# Design review: a nanobody against UPF0434 protein MCA0634

Target sequence: MDKRLLEILVCPVCKGGLIYLREQQELVCLADKLAYPIRDDIPVMLDSEARRLSLEEYDALRQRRAAPVA

Starting nanobody (VHH) sequence: EVKLVESGGGLVQPGGSLRLSCAASGFSISNYDMAWYRQTPGKQRDLVADINSRGRALYGDSVKGRFTISRDNTKNTVYLQMNSLKPEDTAVYYCTAFRYGPYGYYYGEESWGQGTQVTVSS

In silico complex, binder last:
């Protein structure tokens, strides 16, 4: 997927940033707990098309993205 | 100072109910994800339920349908209603608060309370 597109895409629900899951071909909004599919290199940025995260998946992704405590 | 205080734990028989409360001070929960974890001795904390600032909740499979997480921003408090309690629900329950940065790449402050004991036994 085009790197420049990744830099400008935001969650359509909260306008927050997204996590790119290359292997799953998804863009994840942790805040809204949604995974948006990427189909043929085209992000489908519609909440009606989004997969809801499981709690376990959400927790694992949140911990991978945790910043160091300042 | 950010502070979370859990309460509402206790001893209850299997099938019983408890309602946990987590009172926040030093910040407003309105912009935070709130969650409940639980821990048994010698094990890592398990995420039980999470609710975002807009009310979207996720539940662990073992508690789905029995537990309900909710928030009351006017009281700066989050709740965990626990119904149909089982002995395996016995644990110390911790409340946490977490927020994301403007673009979802930044994990903000994470705070923990002291915990409240829930014991389910006959």
């Amino acid at each position: 997927m085009d790197k420049r597109l990744l830099e400008i895409l935001v969650c359509p629900v909260c306008k927050g940033g997204l996590i790119y899951l290359r292997e799953q071909q998804e863009l994840v909004c942790l805040a809204d707990k949604l995974a948006y599919p990427i189909r043929d290199d085209i992000p489908v940025m519609l909440d009606s098309e989004a997969r809801r995260l499981s709690l376990e998946e959400y927790d694992a992704l949140r911990q991978r993205r945790a910043a160091p405590v300042a | 100072e950010v502070k979370l205080v859990e309460s509402g734990g206790g001893l209850v028989q299997p099938g019983g109910s408890l309602r946990l409360s987590c009172a926040a001070s030093g910040f407003s929960i309105s912009n935070y994800d709130m969650a409940w974890y639980r821990q048994t001795p010698g094990k890592q904390r398990d995420l039980v339920a999470d609710i975002n600032s807009r009310g979207r909740a996720l539940y662990g499979d073992s508690v789905k349908g029995r537990f309900t997480i909710s928030r009351d921003n006017t009281k700066n408090t989050v709740y965990l209603q626990m119904n149909s309690l089982k002995p395996e629900d016995t644990a110390v329950y911790y409340c946490t608060a977490f927020r994301y940065g403007p673009y979802g790449y930044y994990y903000g402050e994470e705070s923990w309370g002291q915990g409240t004991q829930v014991t389910v036994s006959s």

The site spanned the target's loop around Gly16, the Leu30–Leu34 stretch, and a helix carrying Leu55, Tyr58 and Arg62, followed by a tail containing Arg65. The binder's CDR1 and CDR2 loops met target Asp32 and Lys33, its framework leaned on the helix, and CDR3 reached from target Leu30 to the tail. Numbering is sequential along each chain and follows no antibody scheme.

All structures and binding outcomes were computational predictions, and none was measured. Each trial modified the reference, meaning the best design so far.

## Trial 1

Together, p.Tyr106Glu, p.Tyr107Asp and p.Glu109Tyr seemed to hurt predicted binding. Binder Tyr107 had rested against target Arg65 and Ala66 and hydrogen-bonded to the Arg65 backbone, while the other two positions had made little contact. Losing that ring may have mattered, but the variant could not be placed reliably enough to tell.

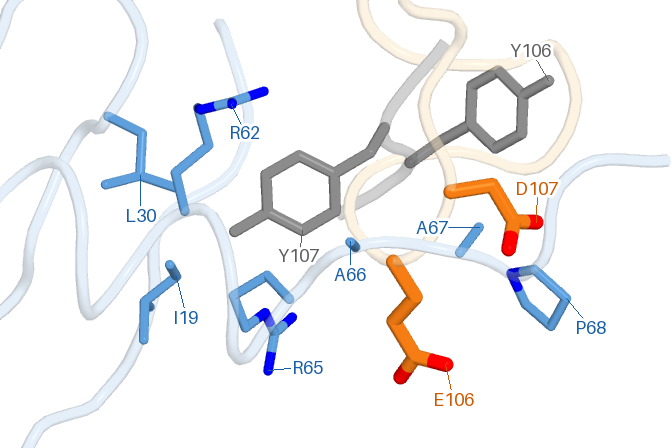
Changes p.Tyr107Asp and p.Tyr106Glu, overlaid on the earlier pose near target Arg65, Ala66 and Ala67, with old side chains gray, new ones orange and target residues blue. Here and below, any dashes link polar atoms that lie close in one sampled model; the description keeps to bonds found in a majority of the models.

## Trial 2

Compared with the reference, p.Arg56Glu, p.Tyr100Arg and p.Tyr106Gly were predicted to reduce affinity. Binder Tyr100 had covered target Leu30, Ala31 and Tyr58, and binder Arg56 had bonded to the backbone of target Asp32. Arginine plausibly suited the largely nonpolar patch poorly, although no dependable pose emerged and no change was isolated.

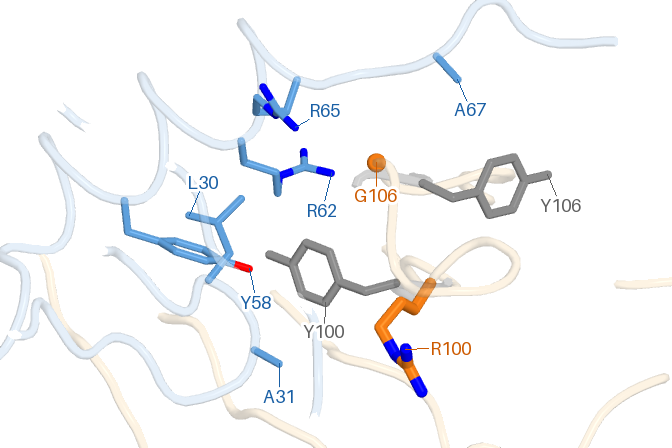
Changes p.Tyr100Arg and p.Tyr106Gly, overlaid on the earlier pose near target Leu30, Tyr58 and Ala67.

## Trial 3

The combination of p.Asp33Ile, p.Tyr103Ser and p.Tyr105Glu was computed to be affinity-reducing. Binder Asp33 had formed a salt bridge with target Lys33, which isoleucine cannot do, and binder Tyr105 had lain against target Arg65. The variant's placement was too uncertain to reveal its new contacts.

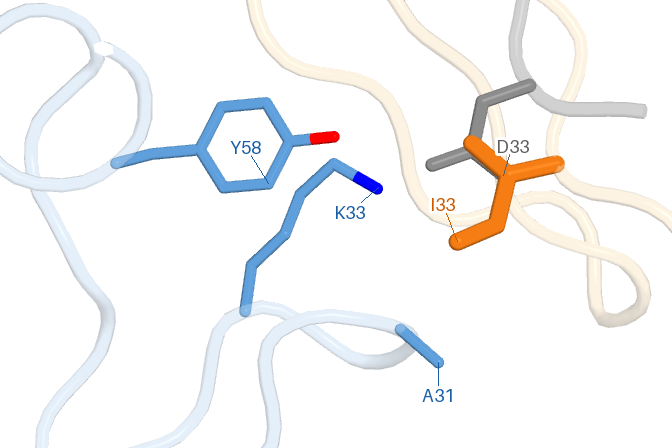
Change p.Asp33Ile beside target Ala31, Lys33 and Tyr58.

## Trial 4

With p.Tyr59Trp, the nanobody was expected to bind much as before, and the starting design remained the reference. Either ring only grazed target Leu55, so the extra bulk apparently found little use. Elsewhere, binder Tyr100 gained contact with target Arg62, while binder Asp33 lost its salt bridge.

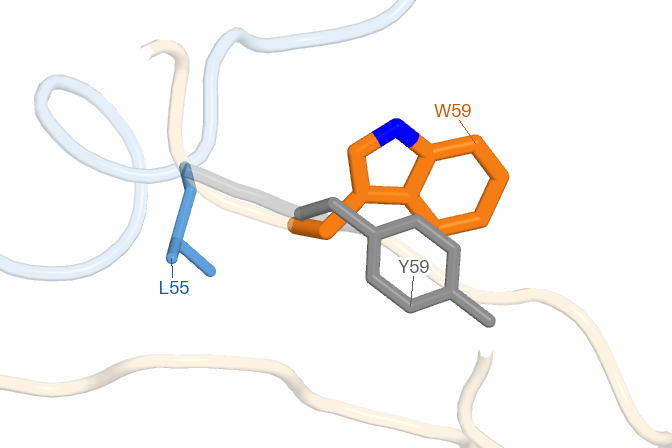
Change p.Tyr59Trp beside target Leu55.

## Trial 5

The change p.Gly104Asn seemed to help predicted binding greatly and was carried forward. Glycine had scarcely reached target Gly17. Asparagine settled against target Gly16 and hydrogen-bonded to the Gly17 backbone, while its own backbone bonded to target Arg65. A small amide is a natural partner for the exposed backbone of a glycine-rich loop.

The gain may also have reflected wider adjustments. Binder Tyr105 reached target Ala67 and binder Glu109 paired with target Arg62, although some contact with target Tyr58 was lost.

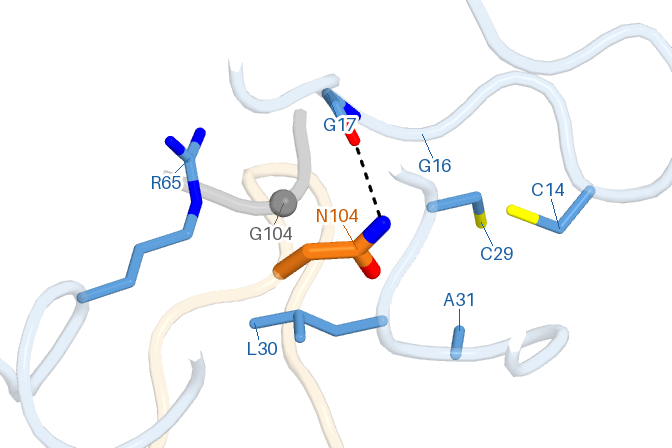
Change p.Gly104Asn beside target Gly16, Gly17 and Arg65.

## Trial 6

Relative to the reference, p.Arg99Lys, p.Tyr100Phe and p.Tyr103Ser were predicted to enhance affinity, and all three joined Asn104 in the new reference. Binder Phe100 still covered target Leu30, Ala31 and Tyr58, giving up the hydroxyl's bond to Tyr58. Binder Ser103 kept a backbone bond to target Arg65, and position 99 had no persistent contact either way. These contacts did not explain the gain or single out its source.

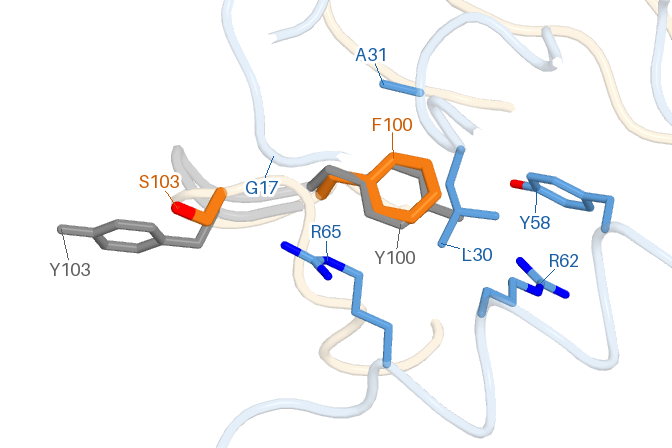
Changes p.Tyr100Phe and p.Tyr103Ser near target Leu30, Ala31, Tyr58 and Arg65.

## Trial 7

The set p.Asn104Gly, p.Tyr105Leu and p.Tyr107Asp was computed to be strongly affinity-reducing. Glycine gave up the bond to target Gly17, and aspartate lost the contact with target Ala67. Leucine stayed on target Arg65 but traded Ala67 and Pro68 for Ile19 and Ala66. Removing both rings probably loosened the hold on the target's tail.

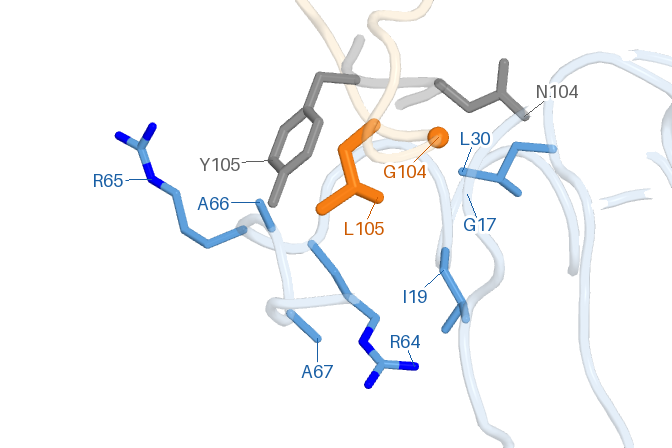
Changes p.Tyr105Leu and p.Asn104Gly near target Gly17, Ile19, Arg65 and Ala66.

## Trial 8

Carrying p.Asn104Gly alone, the nanobody was expected to bind about as readily as the reference, which kept Asn104. The packing against target Gly16 and the bond to Gly17 disappeared, while binder Asp50 regained a hydrogen bond to target Tyr58. Asparagine's large earlier advantage thus appeared to depend on the surrounding sequence, which trial 6 had altered.

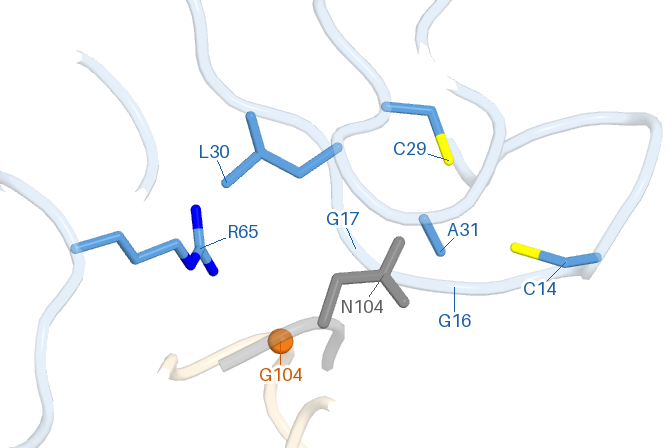
Change p.Asn104Gly beside target Gly16, Gly17, Leu30 and Arg65.

## Trial 9

Together, p.Arg54Gln, p.Asn104Leu and p.Tyr106Trp seemed to hurt predicted binding badly. Neutral glutamine lost the salt bridge to target Asp32 and the contact with Val13. Leucine touched target Gly17 but had no polar side chain to bond with it. Tryptophan stayed against target Arg62 without the backbone bonds that binder Tyr106 made to target Arg65 and Ala67 in the reference. Any of these losses could have contributed.

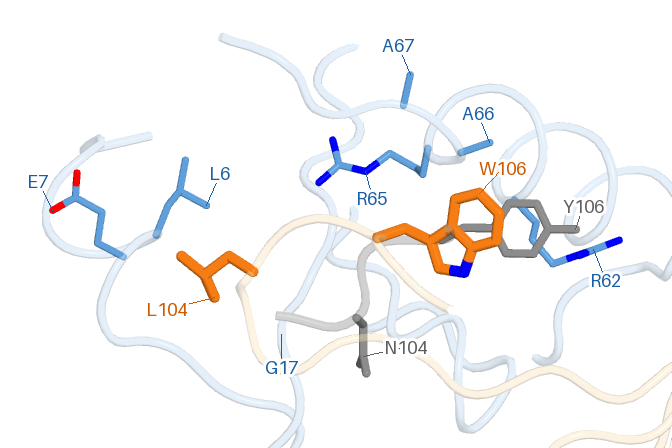
Changes p.Asn104Leu and p.Tyr106Trp near target Gly17, Arg62 and Arg65, with the old binder overlaid on the new pose.

## Trial 10

Against the reference, p.Tyr106Gly was predicted to lower affinity. The binder's tyrosine had lain against target Arg62 and Gln63 while its backbone paired with Arg65 and Ala67. Glycine retained only the Arg65 pairing. The ring likely both covered the end of the helix and steadied CDR3, roles that flexible glycine would fill poorly.

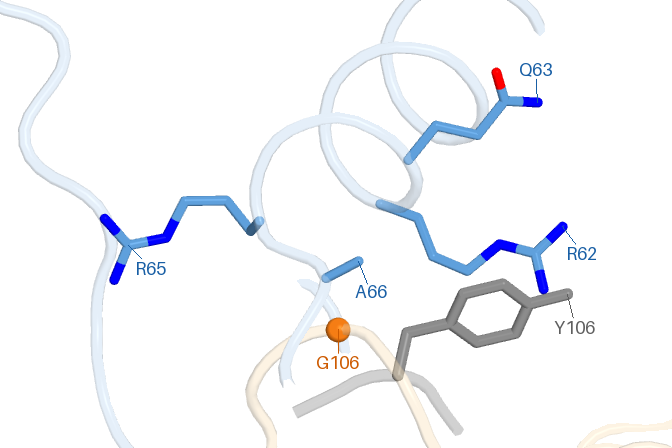
Change p.Tyr106Gly beside target Arg62, Gln63 and Arg65.

## Trial 11

The combination of p.Phe100Tyr, p.Ser103Thr and p.Asn104Gly was modelled as strongly affinity-reducing. The restored hydroxyl bonded to target Tyr58, but threonine lost the backbone bond to target Arg65, and glycine the bond to target Gly17. Binder Asp50 and Glu109 also lost their salt bridges to target Arg62. Since glycine alone had been tolerated, the other changes, or their combination with it, were the likelier cause.

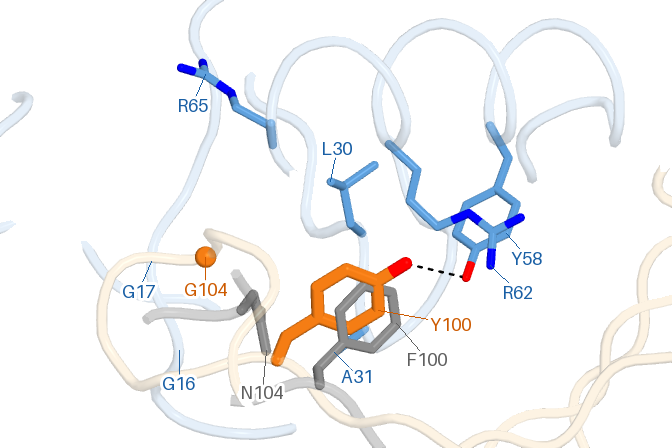
Changes p.Phe100Tyr and p.Asn104Gly near target Gly17, Leu30, Tyr58 and Arg62.

## Trial 12

With p.Arg54Tyr, p.Ala57Thr and p.Asn104Gly, the nanobody was expected to bind less readily. Tyrosine replaced the salt bridge to target Asp32 with a hydrogen bond and packing. Threonine preserved the backbone bond to target Arg52, and glycine again let go of target Gly16. The missing positive charge was a plausible cause, though it was not tested alone.

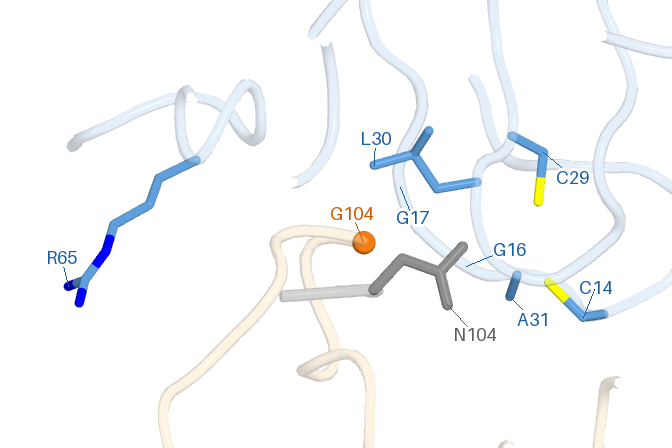
Change p.Asn104Gly near target Gly16, Gly17 and Leu30.

## Trial 13

The changes p.Ile51Trp, p.Leu58Trp and p.Tyr106Asn seemed to harm predicted binding severely. Binder Leu58 had nestled among target Lys33, Arg52, Leu53, Leu55 and Tyr58, whereas tryptophan met Asp32, Lys33 and Leu55 in a shifted pose. Binder Trp51 found no lasting partner, and Asn106 lost the backbone pairing with the target's tail. Excess bulk at binder position 58 may have driven the shift.

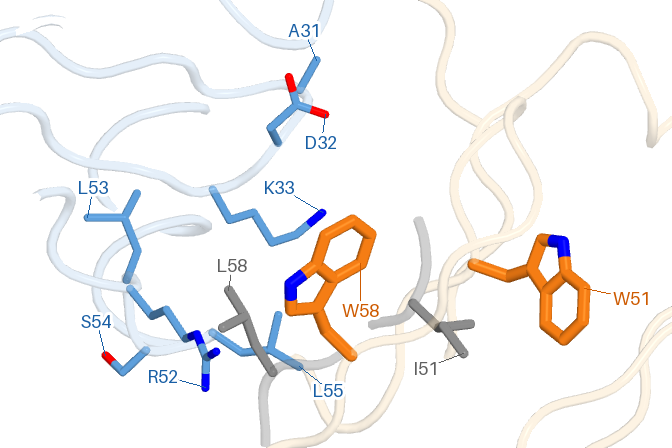
Changes p.Leu58Trp and p.Ile51Trp near target Asp32, Lys33, Leu53 and Leu55.

## Trial 14

Compared with the reference, p.Arg56Tyr, p.Tyr105Arg and p.Tyr106His were predicted to reduce affinity sharply. Binder Tyr56 replaced a like-charge encounter with target Arg52 by a hydrogen bond, but lost the bond to target Asp32. Binder Arg105 turned toward target Gly17 and Leu18, and His106 only brushed the tail. Any relief of repulsion was apparently outweighed by these losses.

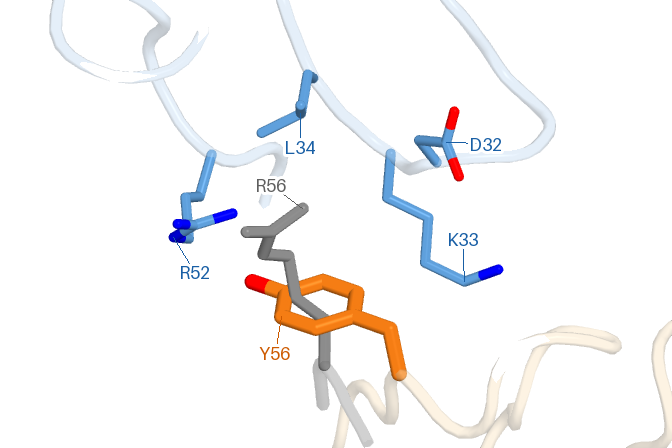
Change p.Arg56Tyr beside target Asp32, Lys33, Leu34 and Arg52.

## Trial 15

On its own, p.Asn104Ile was computed to be strongly affinity-reducing. Isoleucine kept none of the contacts with target Gly16 and Gly17, and binder Ser103 lost its bond to target Arg65. Because glycine had been tolerated in this same reference, losing the amide could not alone explain the result. More likely, the branched, nonpolar side chain did not fit and disturbed the loop.

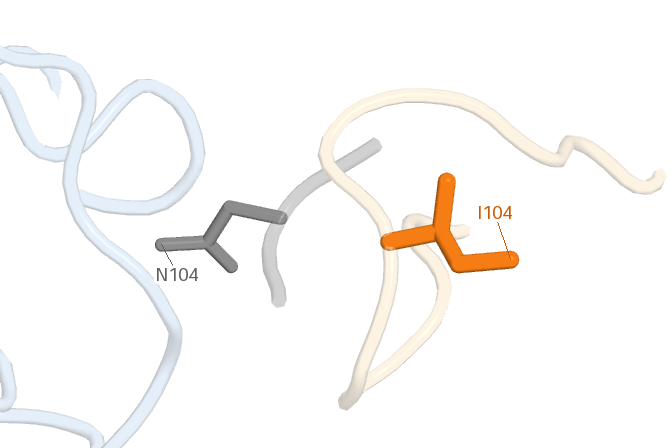
Change p.Asn104Ile, with the old binder overlaid on the new pose and no target residues drawn.

## Trial 16

After p.Tyr105Trp, the nanobody was expected to bind about as before, and the reference kept tyrosine. Tryptophan remained against target Arg65, touching Ala66 in place of Ala67 and Pro68. Either ring offers a flat face to an arginine, which may explain the tolerance.

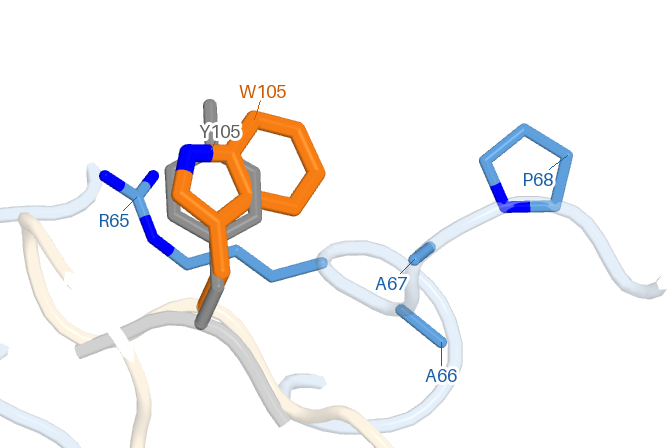
Change p.Tyr105Trp beside target Arg65, Ala66, Ala67 and Pro68.

## Trial 17

The change p.Tyr106Asp seemed to weaken predicted binding. Despite the nearby target arginines, aspartate formed no stable contact, losing both the helix packing and the backbone pairing. Binder Tyr105 moved from target Ala67 toward Gly17 and Leu18. As with glycine, the result suggested that this position relied on tyrosine's broad surface, which an opposite charge could not replace.

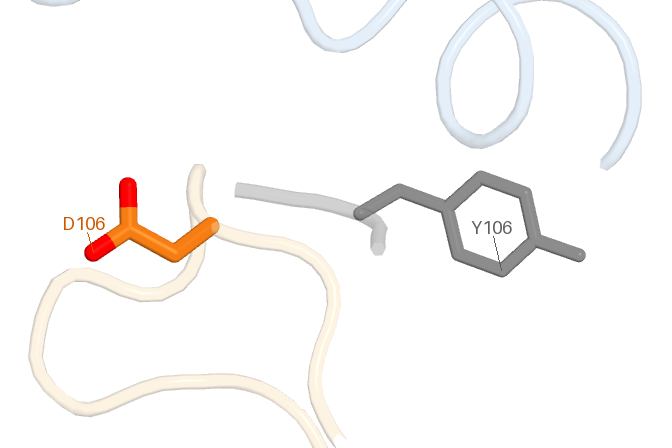
Change p.Tyr106Asp, with the old binder overlaid on the new pose and no target residues drawn.

## Trial 18

Relative to the reference, p.Asp50Val, p.Phe100Leu and p.Tyr107Thr were predicted to reduce affinity. Valine touched target Lys33, Leu55 and Tyr58 but forfeited the salt bridges to Lys33 and Arg62. Leucine reached only Ala31 of the target patch under phenylalanine, and threonine lost target Ala67. Lost charge pairing and reduced coverage may both have counted.

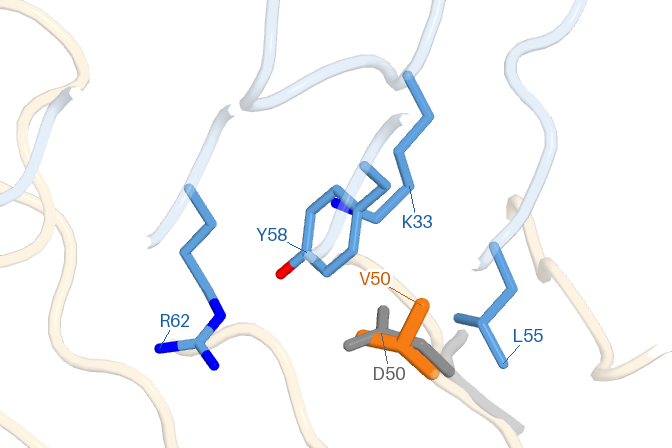
Change p.Asp50Val beside target Lys33, Leu55, Tyr58 and Arg62.

## The final design

The best design came from trial 6: EVKLVESGGGLVQPGGSLRLSCAASGFSISNYDMAWYRQTPGKQRDLVADINSRGRALYGDSVKGRFTISRDNTKNTVYLQMNSLKPEDTAVYYCTAFKFGPSNYYYGEESWGQGTQVTVSS

It carried p.Arg99Lys, p.Tyr100Phe, p.Tyr103Ser and p.Gly104Asn. Its predicted binding was far better than that of the starting design, with moderate confidence in the modelled interface.

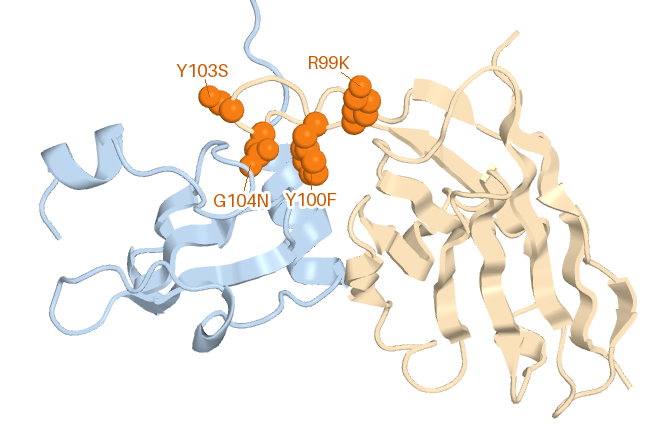
The whole final complex, with the target pale blue, the binder pale orange and the side chains that differ from the start as orange spheres.

## What this target wants from a binder

The clearest preferences lay in CDR3. The predictions favored tyrosine over glycine or aspartate at binder position 106, against target Arg62 and Gln63, and accepted tyrosine or tryptophan at 105, against target Arg65. At binder position 104, facing target Gly16 and Gly17, they favored asparagine, with glycine comparable once Lys99, Phe100 and Ser103 were present.

Other preferences rested on contacts and grouped changes, so they were less certain. The favored design placed aromatic rings at binder position 100, over target Leu30, Ala31 and Tyr58, and at 107, beside target Ala67, with a compact hydrophobic residue at binder position 58. It also matched charges: binder Asp33 and Asp50 met target Lys33, binder Asp50 and Glu109 met target Arg62, and binder Arg54 met target Asp32.

The predictions argued most directly against isoleucine at binder position 104 and against stripping the ring from 106. More tentatively, they disfavored neutralizing the binder's Asp33, Asp50 or Arg54, crowding CDR2 with tryptophans, and removing several CDR3 rings at once.